# Shaping a minibinder for the penicillinase repressor

Target, the penicillinase repressor from Bacillota: MVKRLPDSELEIMMAIWSCEQPVTRMQIEEKLDREPKISATTVLSFLSRLEEKGFVTVTKEGKTNVYRARISKKEYLGEESKSILSRMYGSSLKNFVTAFYDGKQVSRDEIQELQDFLDTFKK

Starting binder, 79 residues in three helices: SALEEFFRRNGLTEDEIRELFSYFGVIDSALAKLAAMLESGEEPDEDEIERLFDRGMRANRERQRAMRRIMERLRRERQ

Modelled complex:
């Protein structure tokens, strides 16, 4: 039985699974492609937590740590796949709606209409 | 549609709206197919689950990029 990861750690695992393994921290960072960028220290902290939880193994190639997924994407997804995709989609939509609020482009009523409509794309 | 009018009222172009709707469609289709597989009662096909998940996640990433681009344009035009 595989433990459910916090979303930040899952994002790291998704980066690792998308790369040819083993991977370096820098290759993981490149795959994340997010704003705002995660600091190297934060990525290392997430990798340490993942190793502790048994999701990755760490070895050295020369002076550099390299990482391999110990838990495969197929092992992790299973019944969680719909929940994960739905959650990643919903979080992203919330960020978009929030940006409209910050820009003051959309009335409160229009924001509610947008939120209601976007909810129709979920099961 | 009402959502297209809502987006249009808030400054999105027809091209931007069309692009977002294409991604919404892909994501929603992936979610519906995953739900159907998980509700079937049969042992799920792990390869098909991964393919559907990847398709949905890819579309979601493209949607995020499109939305960032749209919001950047709107911010600049308010200046």
């Amino acid at each position: 039985m595989v433990k459910r990861l916090p979303d930040s750690e899952l994002e790291i695992m998704m980066a690792i699974w998308s790369c040819e393994q083993p991977v370096t921290r820098m290759q993981i960072e490149e795959k994340l492609d997010r704003e705002p960028k995660i600091s190297a220290t934060t990525v290392l902290s997430f990798l340490s937590r993942l190793e502790e939880k048994g999701f990755v193994t760490v070895t050295k190639e020369g002076k550099t740590n390299v990482y391999r997924a110990r838990i495969s994407k197929k092992e992790y997804l299973g019944e969680e796949s719909k929940s994960i995709l739905s959650r990643m989609y919903g979080s992203s939509l919330k960020n978009f709606v929030t940006a409209f609020y910050d820009g003051k482009q959309v009335s409160r009523d229009e924001i509610q209409e947008l939120q209601d409509f976007l909810d129709t794309f979920k099961k | 549609s009402a959502l297209e009018e809502f987006f249009r009222r808030n400054g999105l172009t027809e091209d931007e709206i069309r692009e977002l709707f294409s991604y919404f469609g892909v994501i929603d289709s992936a979610l519906a197919k995953l739900a159907a597989m998980l509700e079937s009662g049969e042992e799920p096909d792990e390869d098909e689950i991964e393919r559907l998940f990847d398709r949905g996640m890819r579309a979601n990433r493209e949607r995020q990029r499109a939305m960032r681009r749209i919001m950047e344009r709107l911010r600049r035009e308010r200046q």

The site is mostly helical. Target L85, M88, Y89, L93, F96 and F100 form a long hydrophobic surface, with charged K73, K74 and E110 at its margins. Every structure and outcome here comes from computational prediction, not measurement. Each round mutates the best design so far, called the template, and is compared with it.

## Round 1: L31E

Does L31E raise binding?

Prediction: It doesn't; it lowers it sharply. Binder L31, in helix 2, rests against target L85 and S86. With glutamate, no reliable bound arrangement emerges, plausibly because burying a charge there is costly. The starting design remains the template.

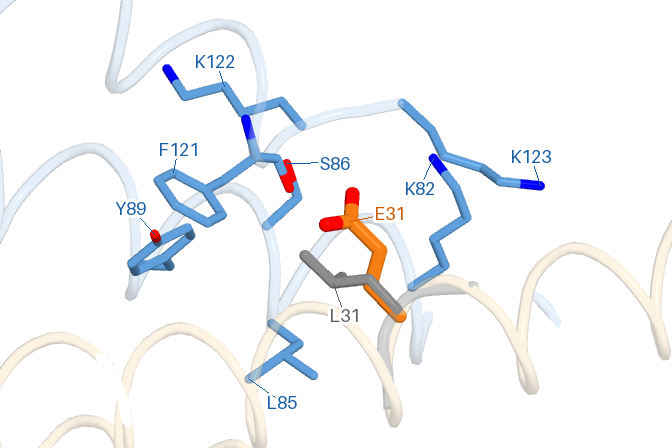
L31E overlaid on the earlier pose near target L85 and S86, with the old side chain gray, the new one orange and target residues blue. In every panel, a dashed line is a polar contact in that particular model; only those that persist from model to model count as bonds in the text.

## Round 2: F24M+D28E+L38H

If F24M+D28E+L38H were made, would binding suffer?

Prediction: No, it would improve. In helix 2, binder E28 keeps the contact with target F121 and adds a hydrogen bond to Y89, perhaps through its longer reach. Binder M24 retains target Y89 but leaves L93, and position 38 still meets target E79. No single mutation can be credited, and all three enter the template.

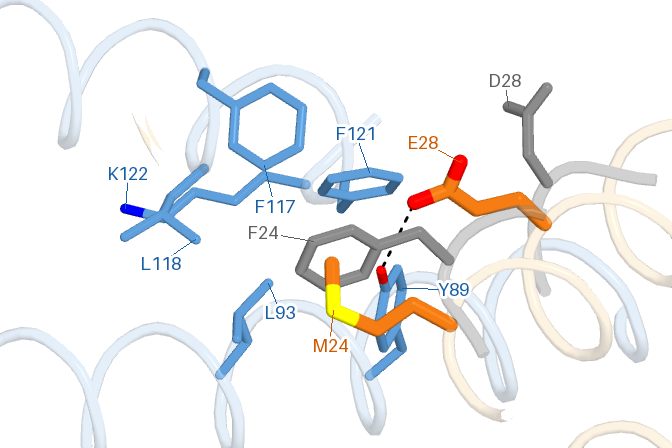
F24M and D28E beside target Y89, L93 and F121.

## Round 3: A2T+F6Y+F53L

True or false: would A2T+F6Y+F53L outperform the template?

Prediction: False, it would fall far short. Binder A2 only grazes the target, but F6 nestles among target V97, F100 and L114, and binder F53 among target M14, L77 and I84. The variant has no dependable pose. An added hydroxyl or a smaller side chain could upset these hydrophobic clusters. The template stays.

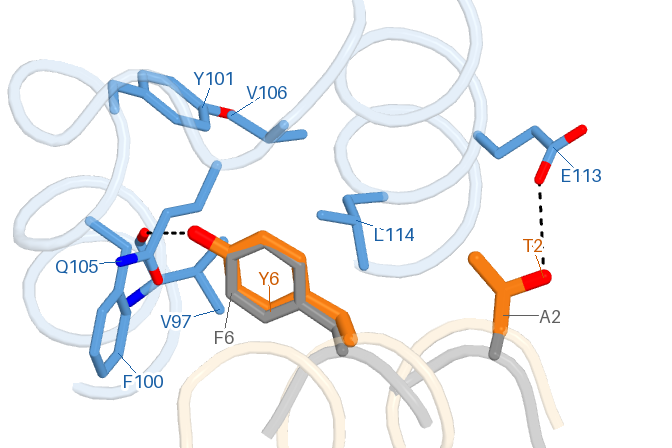
F6Y and A2T near target V97, F100, E113 and L114.

## Round 4: L3F

What is the expected outcome of L3F?

Prediction: Probably unchanged binding. The ring in helix 1 keeps leucine's contacts with target L114 and F117 and adds L93, V97 and L118. Packing lost at binder F6, E28 and R63 may offset that gain. Leucine stays.

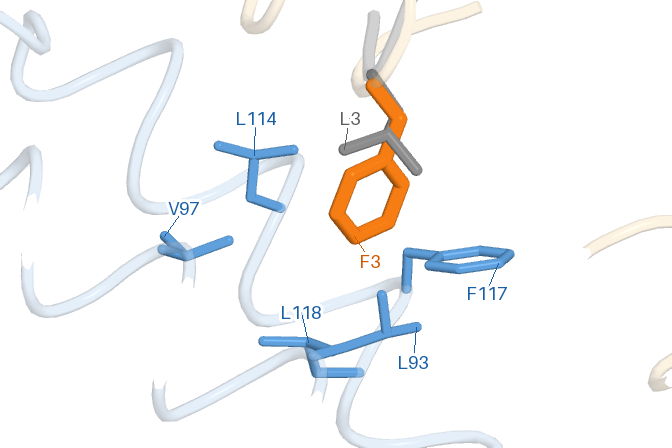
L3F among target L93, V97, L114, F117 and L118.

## Round 5: F7N+M24H

Does F7N+M24H raise binding?

Prediction: It doesn't; it lowers it. Binder position 7 loses target F96, the pose shifts, and neighbouring helix 1 contacts fall away. Binder H24 gains a hydrogen bond to target Y89, apparently too little to repay the lost hydrophobic packing. Neither mutation is kept.

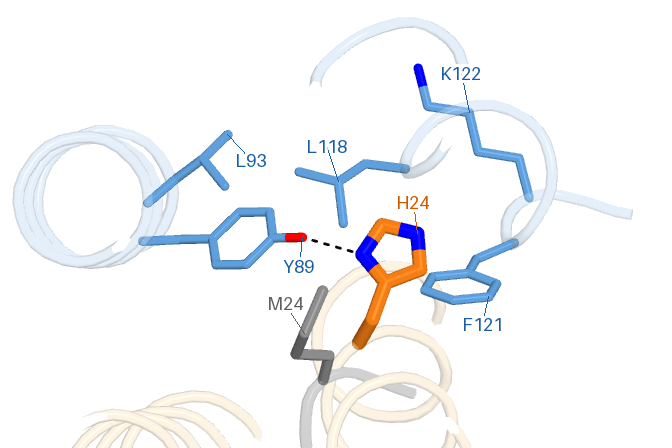
M24H beside target Y89 and L93.

## Round 6: I27F

Would binding suffer with I27F?

Prediction: Yes, badly. The ring in helix 2 retains target L85 and Y89 and reaches F121. However, binder E28 loses target Y89, and binder L31 loses target L85, suggesting that the extra bulk displaces its neighbours. Isoleucine stays.

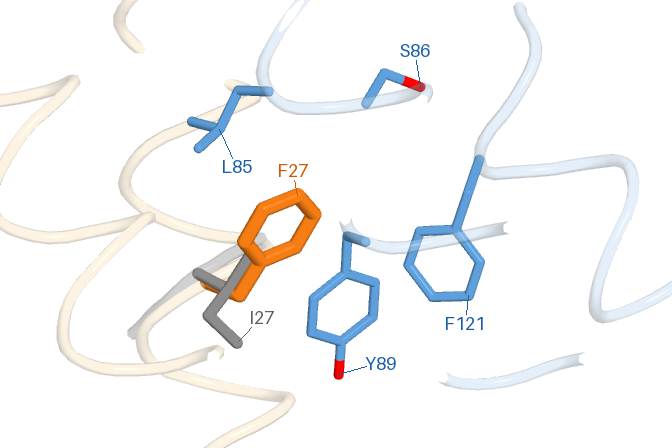
I27F beside target L85, Y89 and F121.

## Round 7: M24F+R68E

True or false: would M24F+R68E beat the template?

Prediction: False, it would underperform. Binder F24 extends from target Y89 to L93 and F117, while binder E28 loses its hydrogen bond. In helix 3, reversing the charge at position 68 removes a salt bridge to target D33. Either mutation could be responsible, and both are dropped.

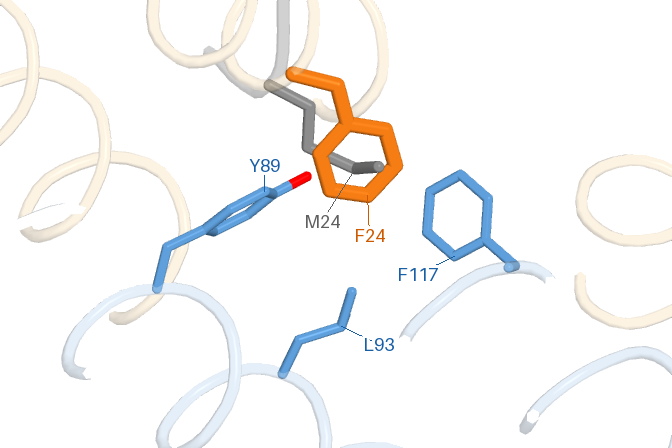
M24F beside target Y89, L93 and F117.

## Round 8: R9A+A35G+H38Y

What should we expect from R9A+A35G+H38Y?

Prediction: Probably similar binding. Binder A9 gives up the salt bridge to target E110, and binder G35 scarcely reaches target K82. Tyrosine adds hydrogen bonds to the backbone of target G78 and E79, possibly compensating. The template is unchanged.

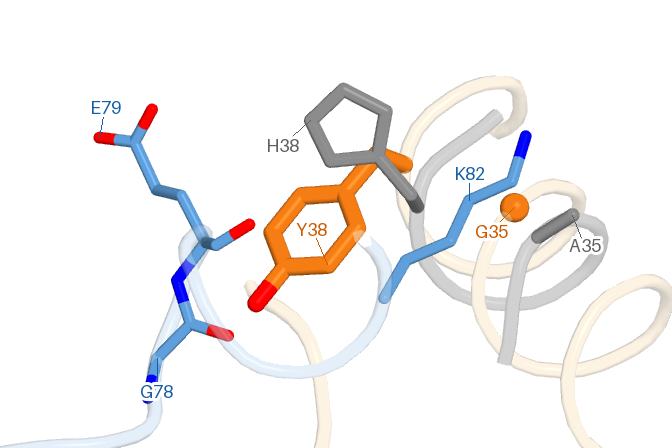
H38Y and A35G near target G78, E79 and K82.

## Round 9: D54W+N60V

Does D54W+N60V strengthen binding?

Prediction: It doesn't; it weakens it greatly. In helix 3, position 54 trades its salt bridge with target K73 for contact with M14. Position 60 exchanges target Y89 and a hydrogen bond to S92 for contact with M88. The new hydrophobic contacts seem a poor substitute for the polar pairings. Both mutations are discarded.

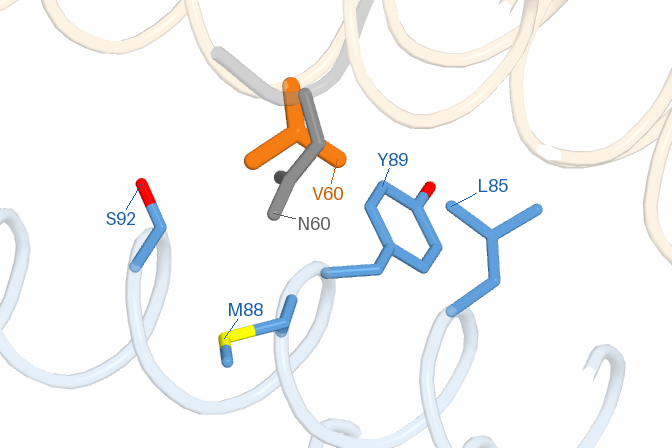
N60V near target M88, Y89 and S92.

## Round 10: A2K

If A2K were made, would binding suffer?

Prediction: No, it would hold steady. Alanine only brushes target E113, whereas lysine forms a salt bridge with it. At the tip of helix 1, competition from water may leave that pairing worth little. The mutation is not adopted.

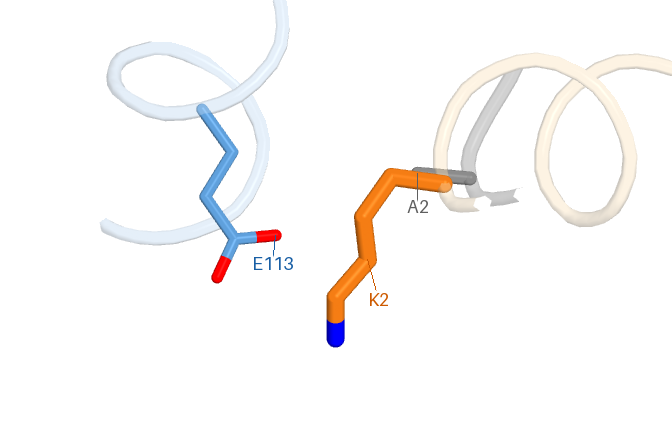
A2K beside target E113.

## Round 11: A2I+R63M

True or false: would A2I+R63M outperform the template?

Prediction: True, it would. Binder position 2 still makes only glancing contact. In helix 3, methionine gives up arginine's hydrogen bond to target S92 but keeps Y89 and L93, while binder L12 and L20 gain target F96. An uncharged chain may suit this hydrophobic surface better, though its effect is not isolated. Both mutations join the template.

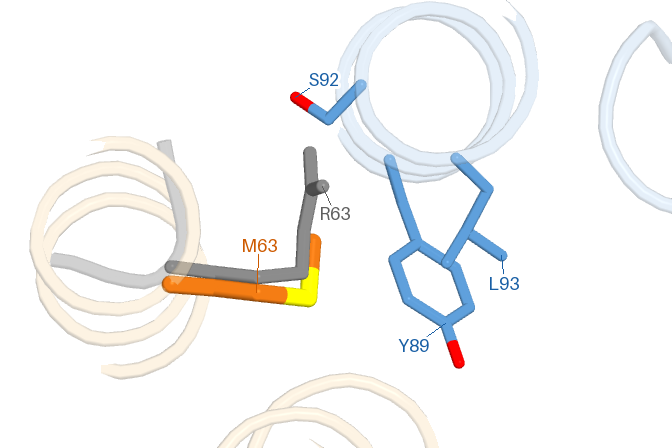
R63M beside target Y89, S92 and L93.

## Round 12: R78K

What is the likely effect of R78K?

Prediction: Probably no change in binding. At the end of helix 3, neither side chain holds a lasting target contact, and the charge is preserved. Arginine stays.

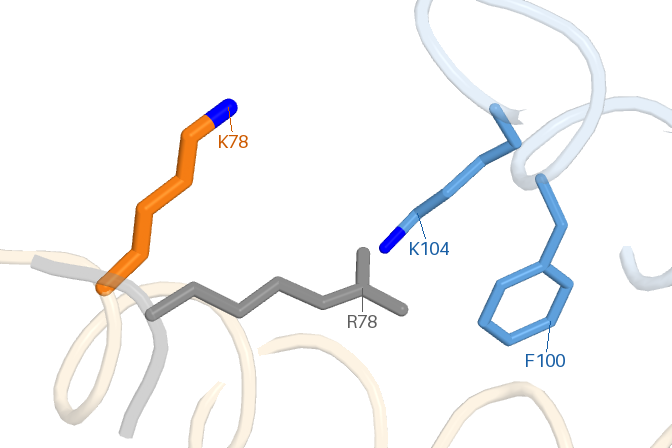
R78K with target F100 and K104.

## Round 13: F6M+L74F

Does F6M+L74F raise binding?

Prediction: It doesn't; binding is flat. Binder position 6 goes from packing against target V97, F100, Y101 and L114 to skimming the surface, while binder position 74 keeps target F100. A new salt bridge from binder E50 to target K74 might compensate, but the contacts don't clearly explain the tie. The template stands.

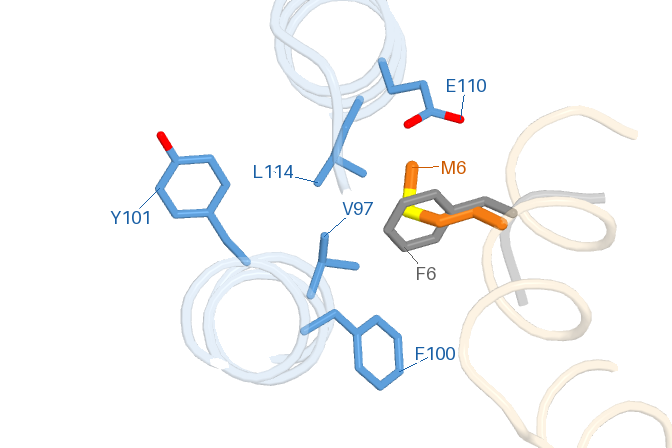
F6M near target V97, F100, E110 and L114.

## Round 14: M57W

Would M57W hurt binding?

Prediction: No, binding would improve. In helix 3, methionine touches target L85 and M88. Tryptophan leaves L85, keeps M88 and reaches target L10, E11 and M14, so its broad ring appears to bridge two parts of the site. Binder R61 also gains a hydrogen bond to the backbone of target L32. The template takes W57.

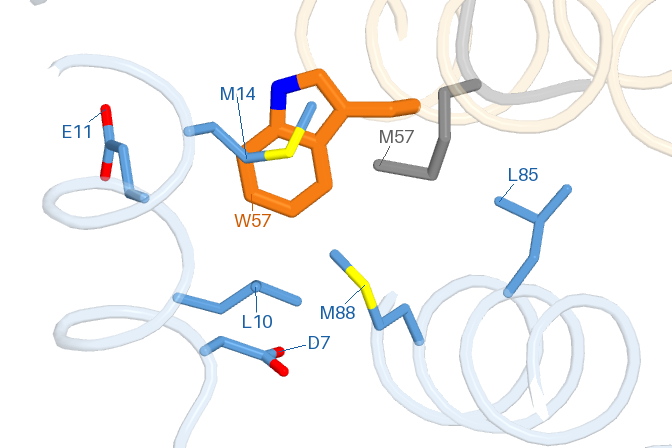
M57W among target L10, E11, M14 and M88.

## Round 15: W57M+N60H+M71L

True or false: would W57M+N60H+M71L bind better than the template?

Prediction: False, it would do worse. Methionine regains target L85 but surrenders L10, E11 and M14. Binder H60 adds a hydrogen bond to the backbone of target M88, and binder L71 adds target A99. Given round 14, losing the ring probably outweighs these gains. None of the three is kept.

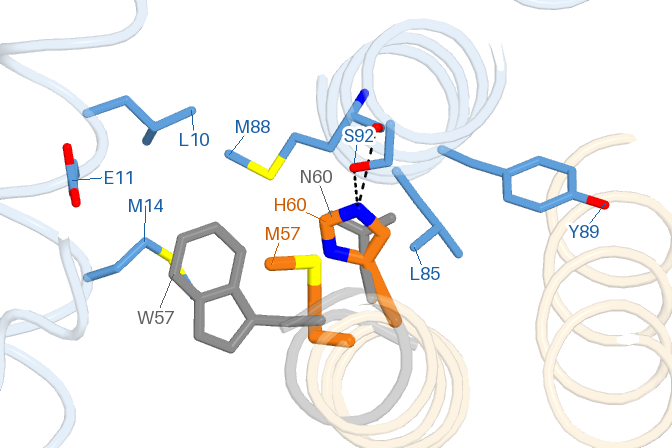
W57M and N60H near target L10, M14, M88 and S92.

## Round 16: R9K+A35D+M71L

What is the expected outcome of R9K+A35D+M71L?

Prediction: Probably unchanged binding. Binder K9 preserves the salt bridge to target E110, and binder D35 adds one to target K82. Leucine keeps target F96 and F100 and picks up A99. As in round 10, an extra charge pair brings no evident benefit. The template stays.

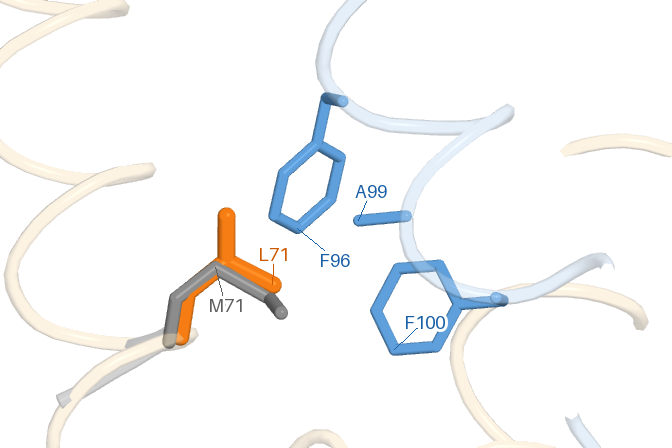
M71L beside target F96, A99 and F100.

## Round 17: E28D+W57M

Does E28D+W57M improve binding?

Prediction: It doesn't; it lowers it. The shorter binder D28 still hydrogen-bonds to target Y89 but no longer lies against it. Methionine again loses target L10, E11 and M14, which could by itself account for the decline. Both mutations are set aside.

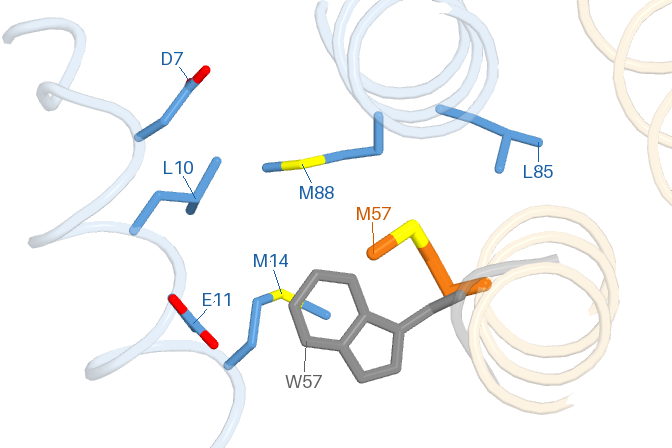
W57M near target L10, E11, M14 and L85.

## Round 18: F53D+M71I

If F53D+M71I were made, would binding suffer?

Prediction: Yes, severely. Binder F53 fits among target M14, L77, S81, I84 and L85, whereas aspartate offers only a hydrogen bond to S81. Binder I71 retains target F96 and F100, so replacing the ring with a charge is the likelier cause. Neither is carried forward.

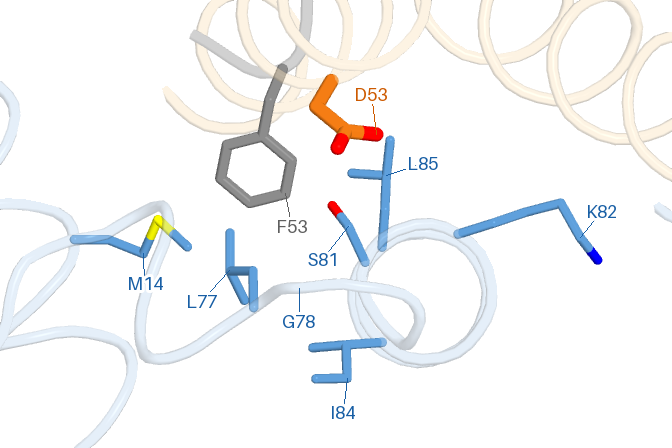
F53D among target M14, L77, S81, I84 and L85.

## Round 19: N10D+D54A

True or false: would N10D+D54A outperform the template?

Prediction: False, it would fare far worse. Binder position 10, in helix 1, still meets target F100 but now sets a charge against the ring. Alanine removes a salt bridge to target K73, and binder E50 loses its own bridge to that lysine. Either change could be costly, and the template stands.

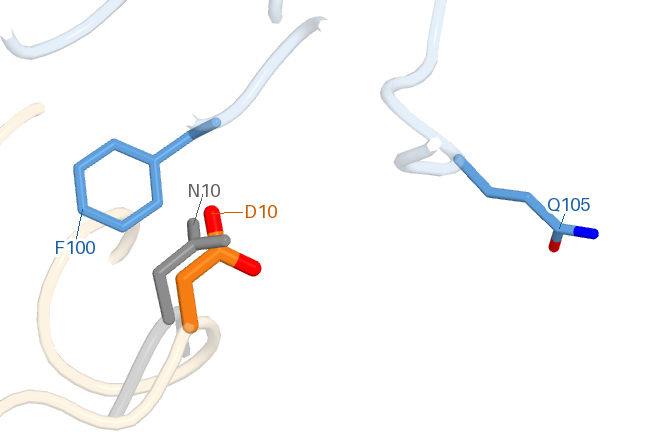
N10D beside target F100 and Q105.

## What this target wants

The best design carries A2I+F24M+D28E+L38H+M57W+R63M, from rounds 2, 11 and 14. It is predicted to bind far better than the start, with a confidently modelled interface.

Final sequence: SILEEFFRRNGLTEDEIRELFSYMGVIESALAKLAAMHESGEEPDEDEIERLFDRGWRANREMQRAMRRIMERLRRERQ

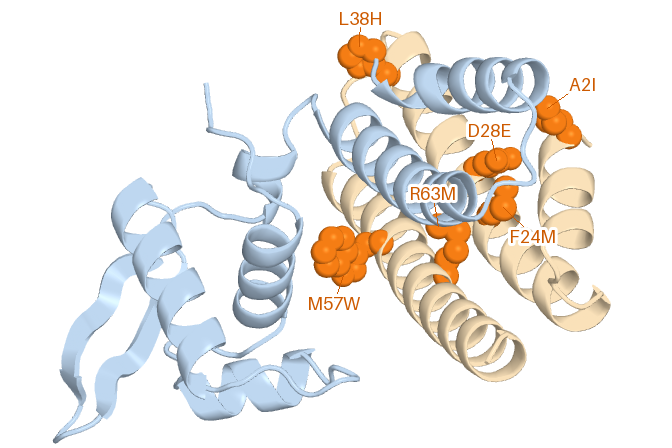
The final complex, with the target pale blue, the binder pale orange and side chains that differ from the start as orange spheres.

The predictions favor a hydrophobic core on the binder: L31 against target L85, F53 beside target L77 and I84, and W57 spanning target M14 and M88. Around target Y89, they favor moderately sized nonpolar chains at binder positions 24, 27 and 63, with a hydrogen bond from binder E28. Binder F7, M67 and M71 cover target F96. Among polar contacts, binder E50 and D54 facing target K73, and binder N60 facing target S92, appear worth keeping. Of these positions, only 27, 31 and 57 are tested singly, so the others are less certain.

The predictions disfavor charges in the hydrophobic core, a bulky ring at binder position 27, and the loss of W57. Extra salt bridges at the rim appear to add little, and new contacts are worth weighing against those they displace.